Designing a minibinder for N-acetylglutamate synthase

This site on N-acetylglutamate synthase from Bacteroidota is mostly beta strand, with greasy side chains set among polar and charged ones. A binder has to cover the former without stranding the latter, away from water and without hydrogen-bond partners. All structures and binding effects here come from computation, not laboratory tests.

The target, possibly one domain of the enzyme: MKINYHKKKFKAVDNSATGEVDQNTLFHYSQEGDVLWAVYQGSKIRLGTITGVVKEDGTLEFSYQHVNEHGEIKSGKCVSQPEILEDGRIKLHEQWQWDNDGSRGESILEEVKLSDN

The starting 63-residue binder: EEFSALVDFPREDAGAIERALEEQERSARHNPRAARVLRRLIRAFRRAVERGEGAFEYDYDDD

The two are predicted to dock like this:
Amino acid sequence: MKINYHKKKFKAVDNSATGEVDQNTLFHYSQEGDVLWAVYQGSKIRLGTITGVVKEDGTLEFSYQHVNEHGEIKSGKCVSQPEILEDGRIKLHEQWQWDNDGSRGESILEEVKLSDN
Amino acid sequence: EEFSALVDFPREDAGAIERALEEQERSARHNPRAARVLRRLIRAFRRAVERGEGAFEYDYDDD
């Protein structure tokens, strides 16, 4: 089943203690074909970017990079598995790893629906 | 309806942000579509910085 991420927004609903994304970080996803890109911002994230690929089953494999609240450039890799909720929103189960030390974590993102069309 | 979003950033970090965007663009050079998207983001970010603004226009479409 193909999942289309284009123009979808996400917020984190959970993250490992060593992650920097939280519920006030907003992700703006874009997609063309199998290419995914995004920007994210909010709370501890001054600005972040994502580039990666969308697999046929909807799994995302991407690199992320952001400037954190301390002005540090942080980066890593992530695999994100989609779950379609009863209301049609996408929930993302993510396993990420920091590039600098290889430490791993998990996060959960959920799609945020726009109130206007 | 929405073609773009206005994405806030702290102006005092513009230099660090630009460097992060440029590094990610270089890392994506094996994927020309991703690299093109990042170059467009960098241009939009630079325009906002040049205007003294604390937000930039993120274009959802690559066209």
């Amino acid at each position: 089943m193909k999942i289309n991420y284009h123009k979808k927004k996400f917020k984190a609903v959970d993250n490992s203690a060593t992650g920097e994304v939280d519920q006030n970080t907003l992700f703006h996803y874009s997609q063309e074909g199998d290419v995914l890109w995004a920007v994210y911002q909010g709370s501890k994230i001054r600005l972040g970017t994502i580039t990666g690929v969308v697999k046929e089953d909807g799994t995302l494999e991407f690199s992320y990079q952001h400037v954190n609240e301390h002005g540090e450039i942080k980066s890593g890799k992530c695999v994100s598995q989609p779950e379609i909720l009863e209301d049609g929103r996408i929930k993302l189960h993510e396993q990420w790893q920091w590039d600098n030390d290889g430490s791993r974590g998990e996060s959960i993102l959920e799609e945020v629906k726009l109130s206007d069309n | 309806e929405e073609f773009s979003a206005l994405v806030d950033f702290p102006r005092e970090d513009a230099g660090a942000i630009e460097r992060a965007l440029e590094e990610q663009e270089r890392s994506a050079r094996h994927n020309p579509r991703a690299a093109r998207v990042l170059r467009r983001l960098i241009r939009a970010f630079r325009r906002a910085v040049e205007r003294g603004e604390g937000a930039f226009e993120y274009d959802y479409d690559d066209d």

Each round mutates the binder, starting from the best design so far.

1. Does E1->Y/L21->H weaken or strengthen the binder's predicted grip? It weakens it, and no reliable pose emerges. E1 has no lasting contact, while L21, on the first helix, grazes target T49. Polar histidine may suit that spot poorly, though the mutations cannot be separated.

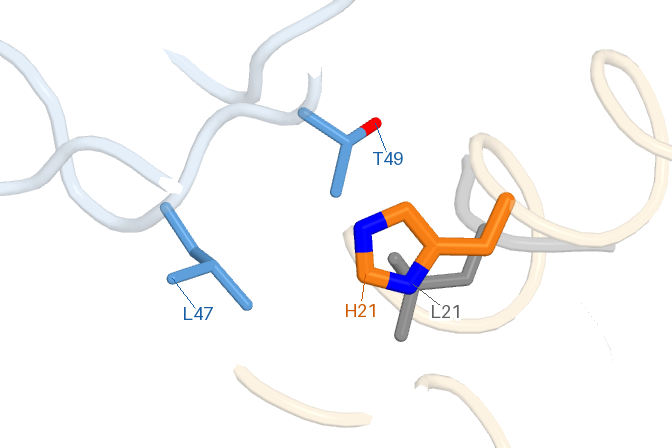
L21->H overlaid on the earlier pose near target L47 and T49, with the old side chain gray, the new one orange and the target blue. Each close-up shows one of several predicted models, with close polar atoms joined by dashes; some don't hold up in repeat predictions, and the text doesn't count them.

2. Does F45->L/Y60->H hurt or help predicted binding? It hurts, leaving the placement uncertain. F45, on the second helix, has no steady contact, but loop residue Y60 lies against target K7 and H28 and hydrogen-bonds to H28 and, through backbone, S30. Histidine may be too short to replace it.

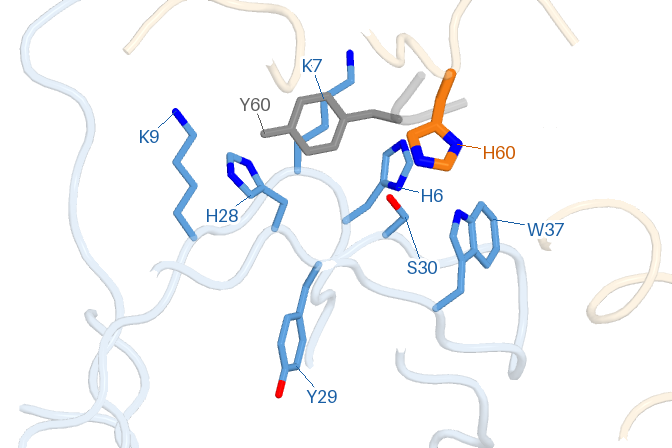
Y60->H overlaid on the earlier pose near target K7, H28 and S30.

3. If D13->I/L38->H were the only difference, would predicted binding stay the same? No, it decreases, with no dependable pose. Isoleucine cannot keep the first helix's salt bridge from D13 to target R46, and histidine puts a polar ring where the second helix's L38 meets target T51. Either could be costly.

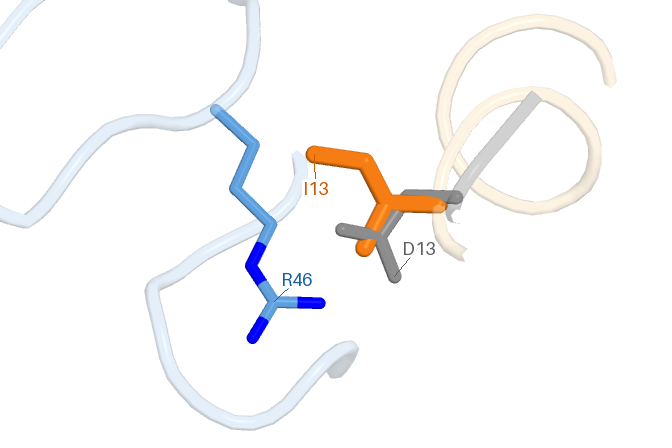
D13->I overlaid on the earlier pose beside target R46.

4. Can I order E1->D/R33->K/Y60->L without expecting to lose binding? No, predicted binding drops and the pose is unresolved. The first two mutations keep their charges, although R33 does touch target V35. Losing Y60's ring and hydroxyl is the bigger chemical change and, as in round 2, a plausible cause.

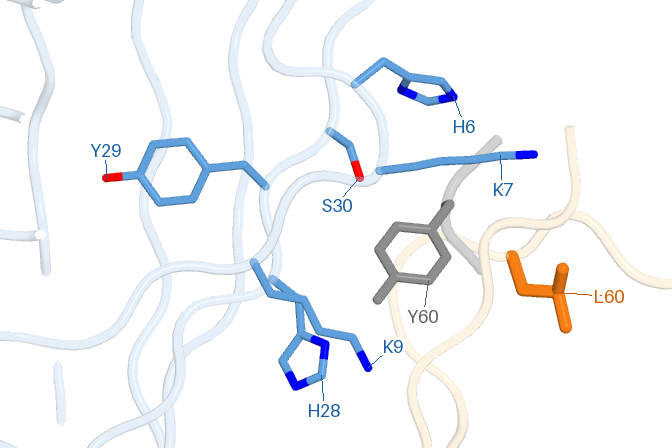
Y60->L overlaid on the earlier pose near target K7, H28 and S30.

5. What does E1->K/P10->E do to the predicted strength of the complex? Nothing notable, so the starting design stays. Position 1 remains free of the target. Loop position 10 loses its contact with target R46, and the new glutamate forms no salt bridge there. Binder D8 gains a backbone hydrogen bond to target Q41, perhaps compensating.

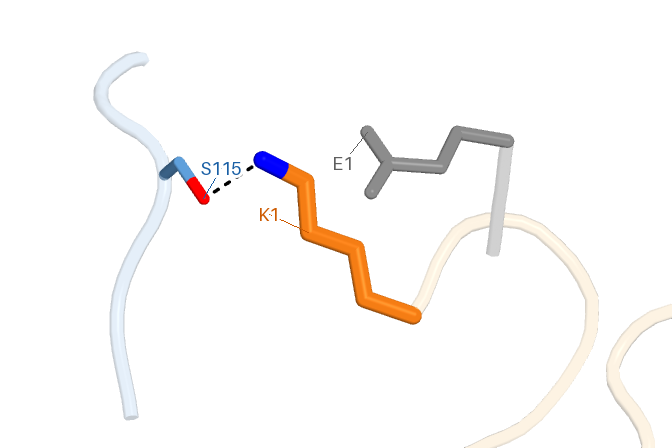
E1->K and target S115, with the old binder overlaid on the new pose.

6. Is A34->V/F45->L expected to loosen or tighten the grip? It loosens it, and the binder finds no clear placement. A34 only brushes target T51, and beta-branched valine may sit badly in its helix. F45->L also appears in round 2's setback, so the phenylalanine might support the binder's own fold.

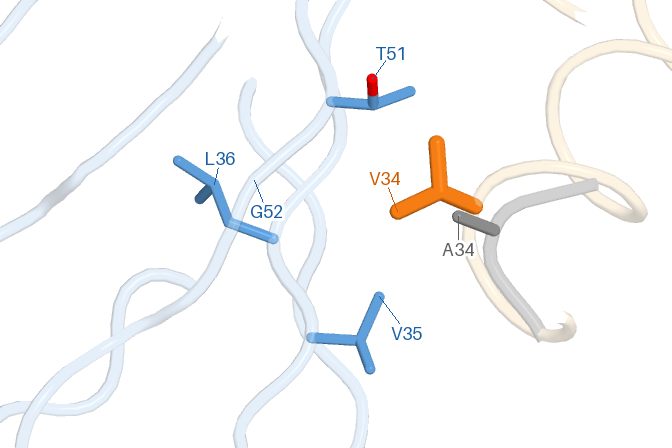
A34->V overlaid on the earlier pose near target V35, T51 and G52.

7. Does A20->N/Q24->S help or hurt in the prediction? Neither, and it is not kept. On the first helix, N20 still hydrogen-bonds to target Q65 and spreads from I73 onto Q65, H66 and V67. The shorter S24 keeps a hydrogen bond to target T49 but stops nestling against T49 and Q65. Binder R33 and Y60 also lose contacts, so gains and losses may cancel.

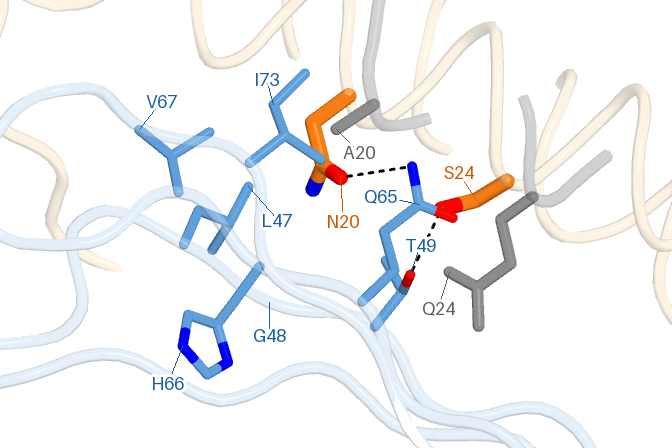
A20->N/Q24->S beside target T49, Q65, V67 and I73.

8. With only L21->V/F56->N changed, would computed binding hold? No, it falls, without a trustworthy pose. Valine shortens the side chain near target T49. F56, on the second strand, covers target L47, a greasy surface that small, polar asparagine probably serves poorly.

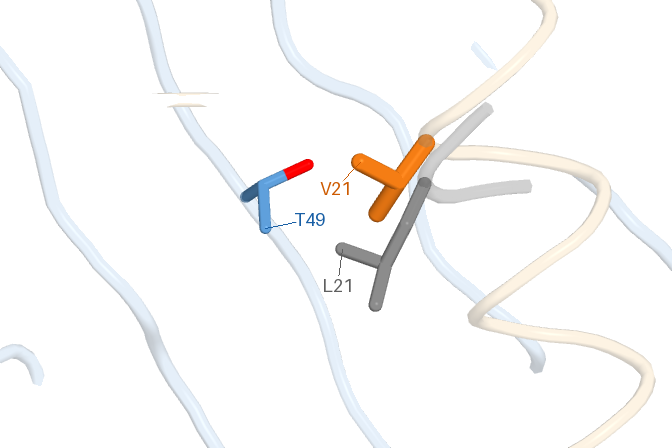
L21->V overlaid on the earlier pose beside target T49.

9. Can I order E2->R/A16->G/L38->A and expect to keep binding? No, it likely drops, and the docking is uncertain. E2's hydrogen bond to target K7 involves backbone, but arginine brings like charge near that lysine. Glycine may loosen the first helix beside target V67 and I73, and alanine offers target T51 less cover than L38.

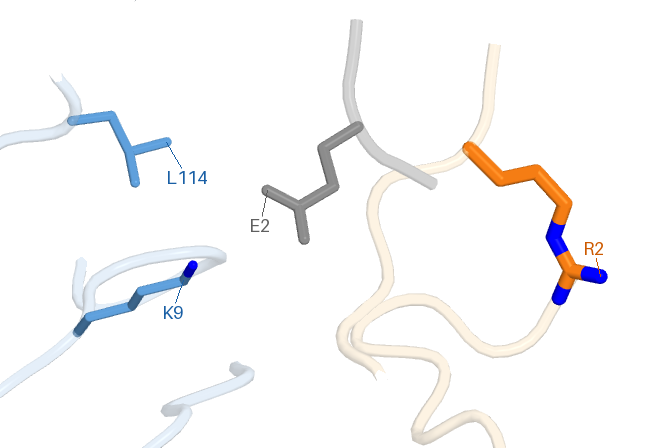
E2->R overlaid on the earlier pose near target K9 and L114.

10. What does P10->T/Y58->I do to the modelled complex? It weakens it, leaving no convincing pose. Y58, on the second strand, lies against target H28, W37 and V39 and hydrogen-bonds to S30 and W37. Isoleucine has neither ring nor hydroxyl. Since round 5 tolerates losing P10, Y58 is the likelier cause.

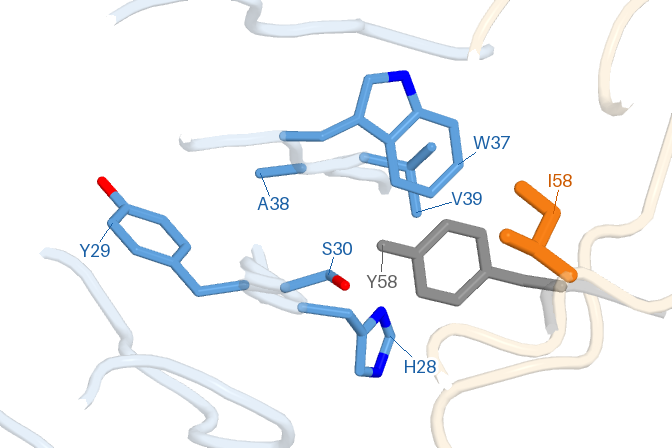
Y58->I among target H28, S30, W37 and V39.

11. Does V7->F/D62->M/D63->N weaken or strengthen the predicted grip? It strengthens it, and this becomes the best design so far. On the first strand, V7 meets only target Q41, whereas F7 also reaches H28, V39 and L47. In the tail, M62 keeps the contact with target W37 while removing a negative charge near target E32. Position 63 stays unengaged. Wider coverage and less repulsion may both contribute.

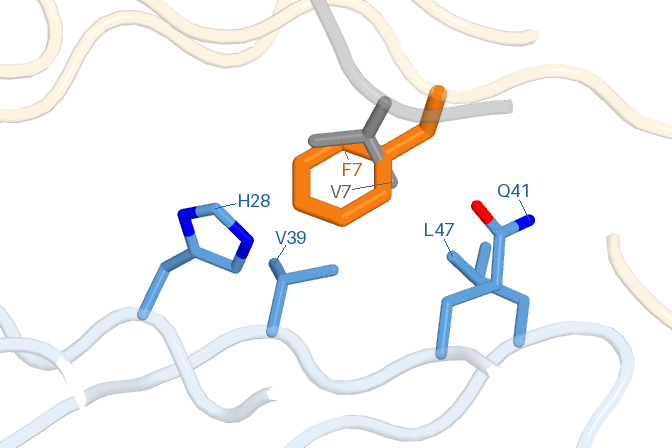
V7->F beside target H28, V39, Q41 and L47.

12. Does I17->L/Q24->V hurt or help computed binding? It hurts, and the pose becomes unreliable. I17, on the first helix, fits against target L47 and V67, and leucine changes that shape. Q24 now hydrogen-bonds to target T49, T51 and the backbone of S63 and Q65. Valine's side chain cannot hydrogen-bond, unlike the serine tolerated in round 7, which may matter.

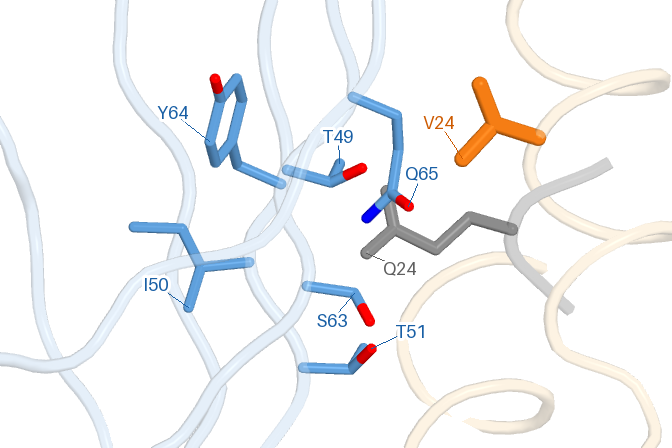
Q24->V near target T49, T51, S63 and Q65.

13. If A5->E/D59->P were the only difference, would predicted binding stay the same? No, it increases greatly, and both mutations carry forward. Position 5, on the first strand, gives up a faint contact with target H28. Position 59, previously unengaged, gains a backbone hydrogen bond to target W37, and neighbouring Y58 gains bonds to the backbone of target H28 and W37. Proline may hold the second strand in a favorable shape, though it is not tested alone.

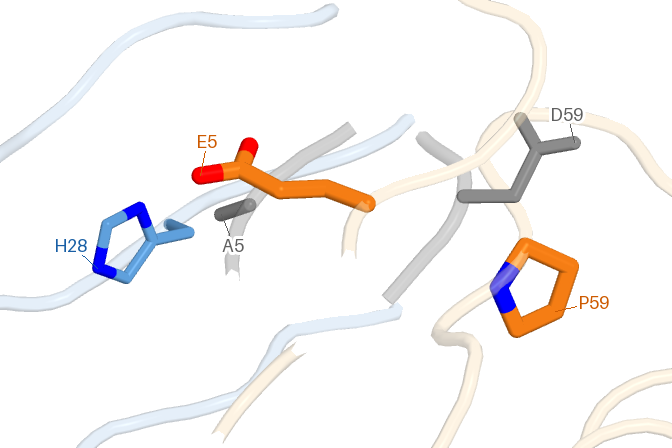
D59->P/A5->E with target H28.

14. Can I order I17->G/R19->L/L38->Y without expecting a loss? No, predicted binding drops sharply. Position 17 loses target L47 and V67, position 19 loses a light touch on I73, and Y38 still meets T51. Binder A20 also lets go of target Q65 and I73, and Q24 loses its bond to T49, suggesting that glycine unseats the first helix.

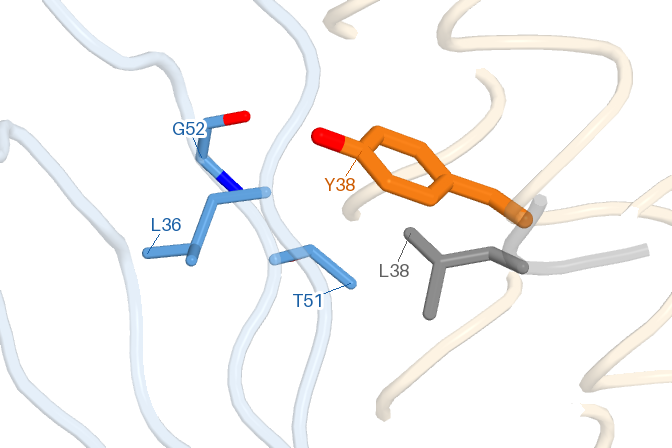
L38->Y near target L36, T51 and G52.

15. What does L21->F/V37->A do to the complex's predicted strength? It weakens it greatly. F21 adds target L47 to its contact with T49, and the second helix's A37 still reaches target W37. However, backbone hydrogen bonds disappear between binder A20, P59 and M62 and target Q65, W37 and E32, respectively. The larger ring or the smaller alanine may shift the fit.

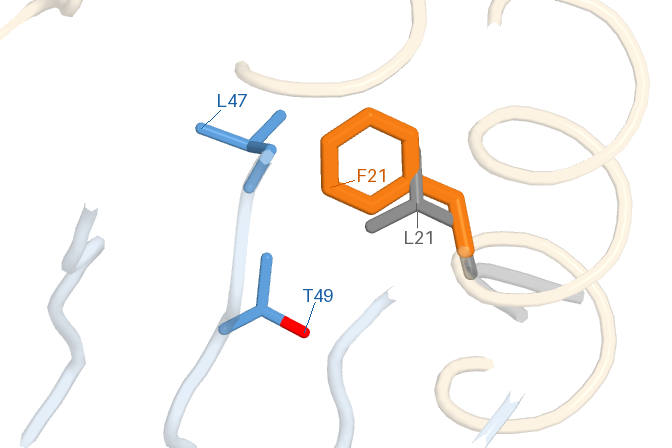
L21->F beside target L47 and T49.

16. Is I17->V/E23->I expected to weaken or strengthen the grip? It weakens it severely. V17 keeps target V67 but misses L47, while I23, on the same helix, settles against target Q65, which E23 only skims. Binder Y58 loses its bond to target W37's backbone. Every replacement of I17 accompanies a setback, suggesting that its shape matters, although none is tested alone.

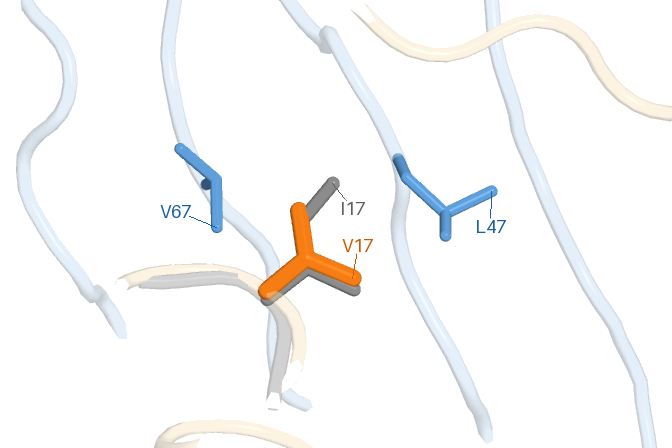
I17->V beside target L47 and V67.

17. Does E23->A/A34->L hurt or help predicted binding? It helps greatly, and both mutations are kept. A23 gives up the marginal contact with target Q65. Where A34 only grazes target V35 and T51, L34 rests on T51 and G52. Leucine plausibly fills the space left by glycine's missing side chain, and it suits a helix better than round 6's valine. Alanine may contribute too.

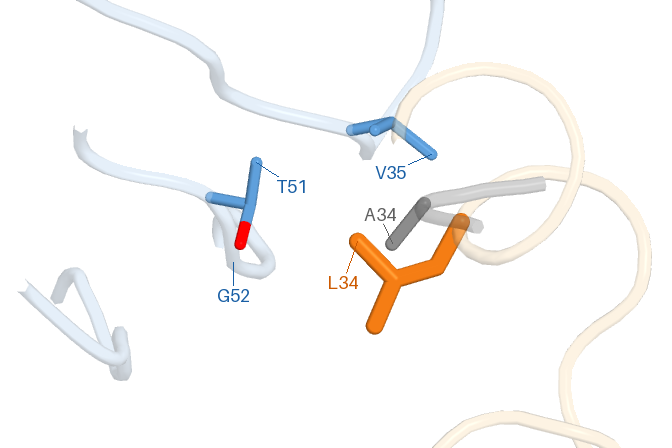
A34->L near target V35, T51 and G52.

The best design overall combines rounds 11, 13 and 17. It has a confidently modelled interface and is predicted to bind far better than the start.

Its sequence: EEFSELFDFPREDAGAIERALEAQERSARHNPRLARVLRRLIRAFRRAVERGEGAFEYPYDMN

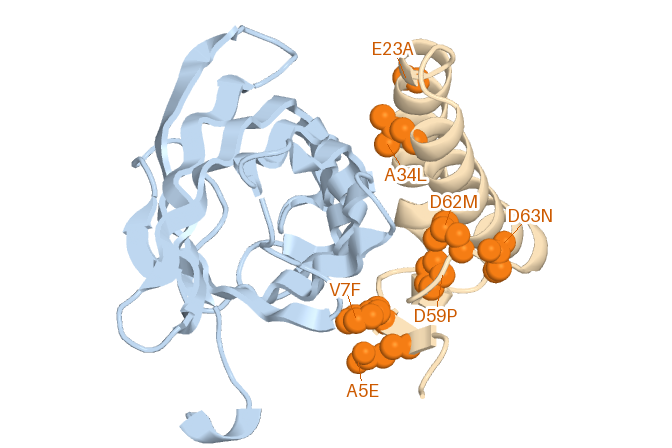
The final complex, with the target pale blue, the binder pale orange and side chains that differ from the start as orange spheres.

What does this target want? The predictions favor hydrophobic cover across its strands: binder F7 on target H28 and V39, I17 on L47 and V67, F56 on V39, L47 and T49, and L34 and L38 around T51. They favor tyrosine at binder positions 58 and 60, with Y58 hydrogen-bonding to target S30 and nearby backbone, and proline at 59 beside target W37. Polar partners also appear useful, with binder D13 facing target R46, Q24 near target S63, and an uncharged position 62 beside target E32.

The predictions discourage shrinking the binder's aromatic side chains, replacing I17, L21 or L38, or making position 24 greasy. Because every round combines mutations, these preferences for single positions remain inferences.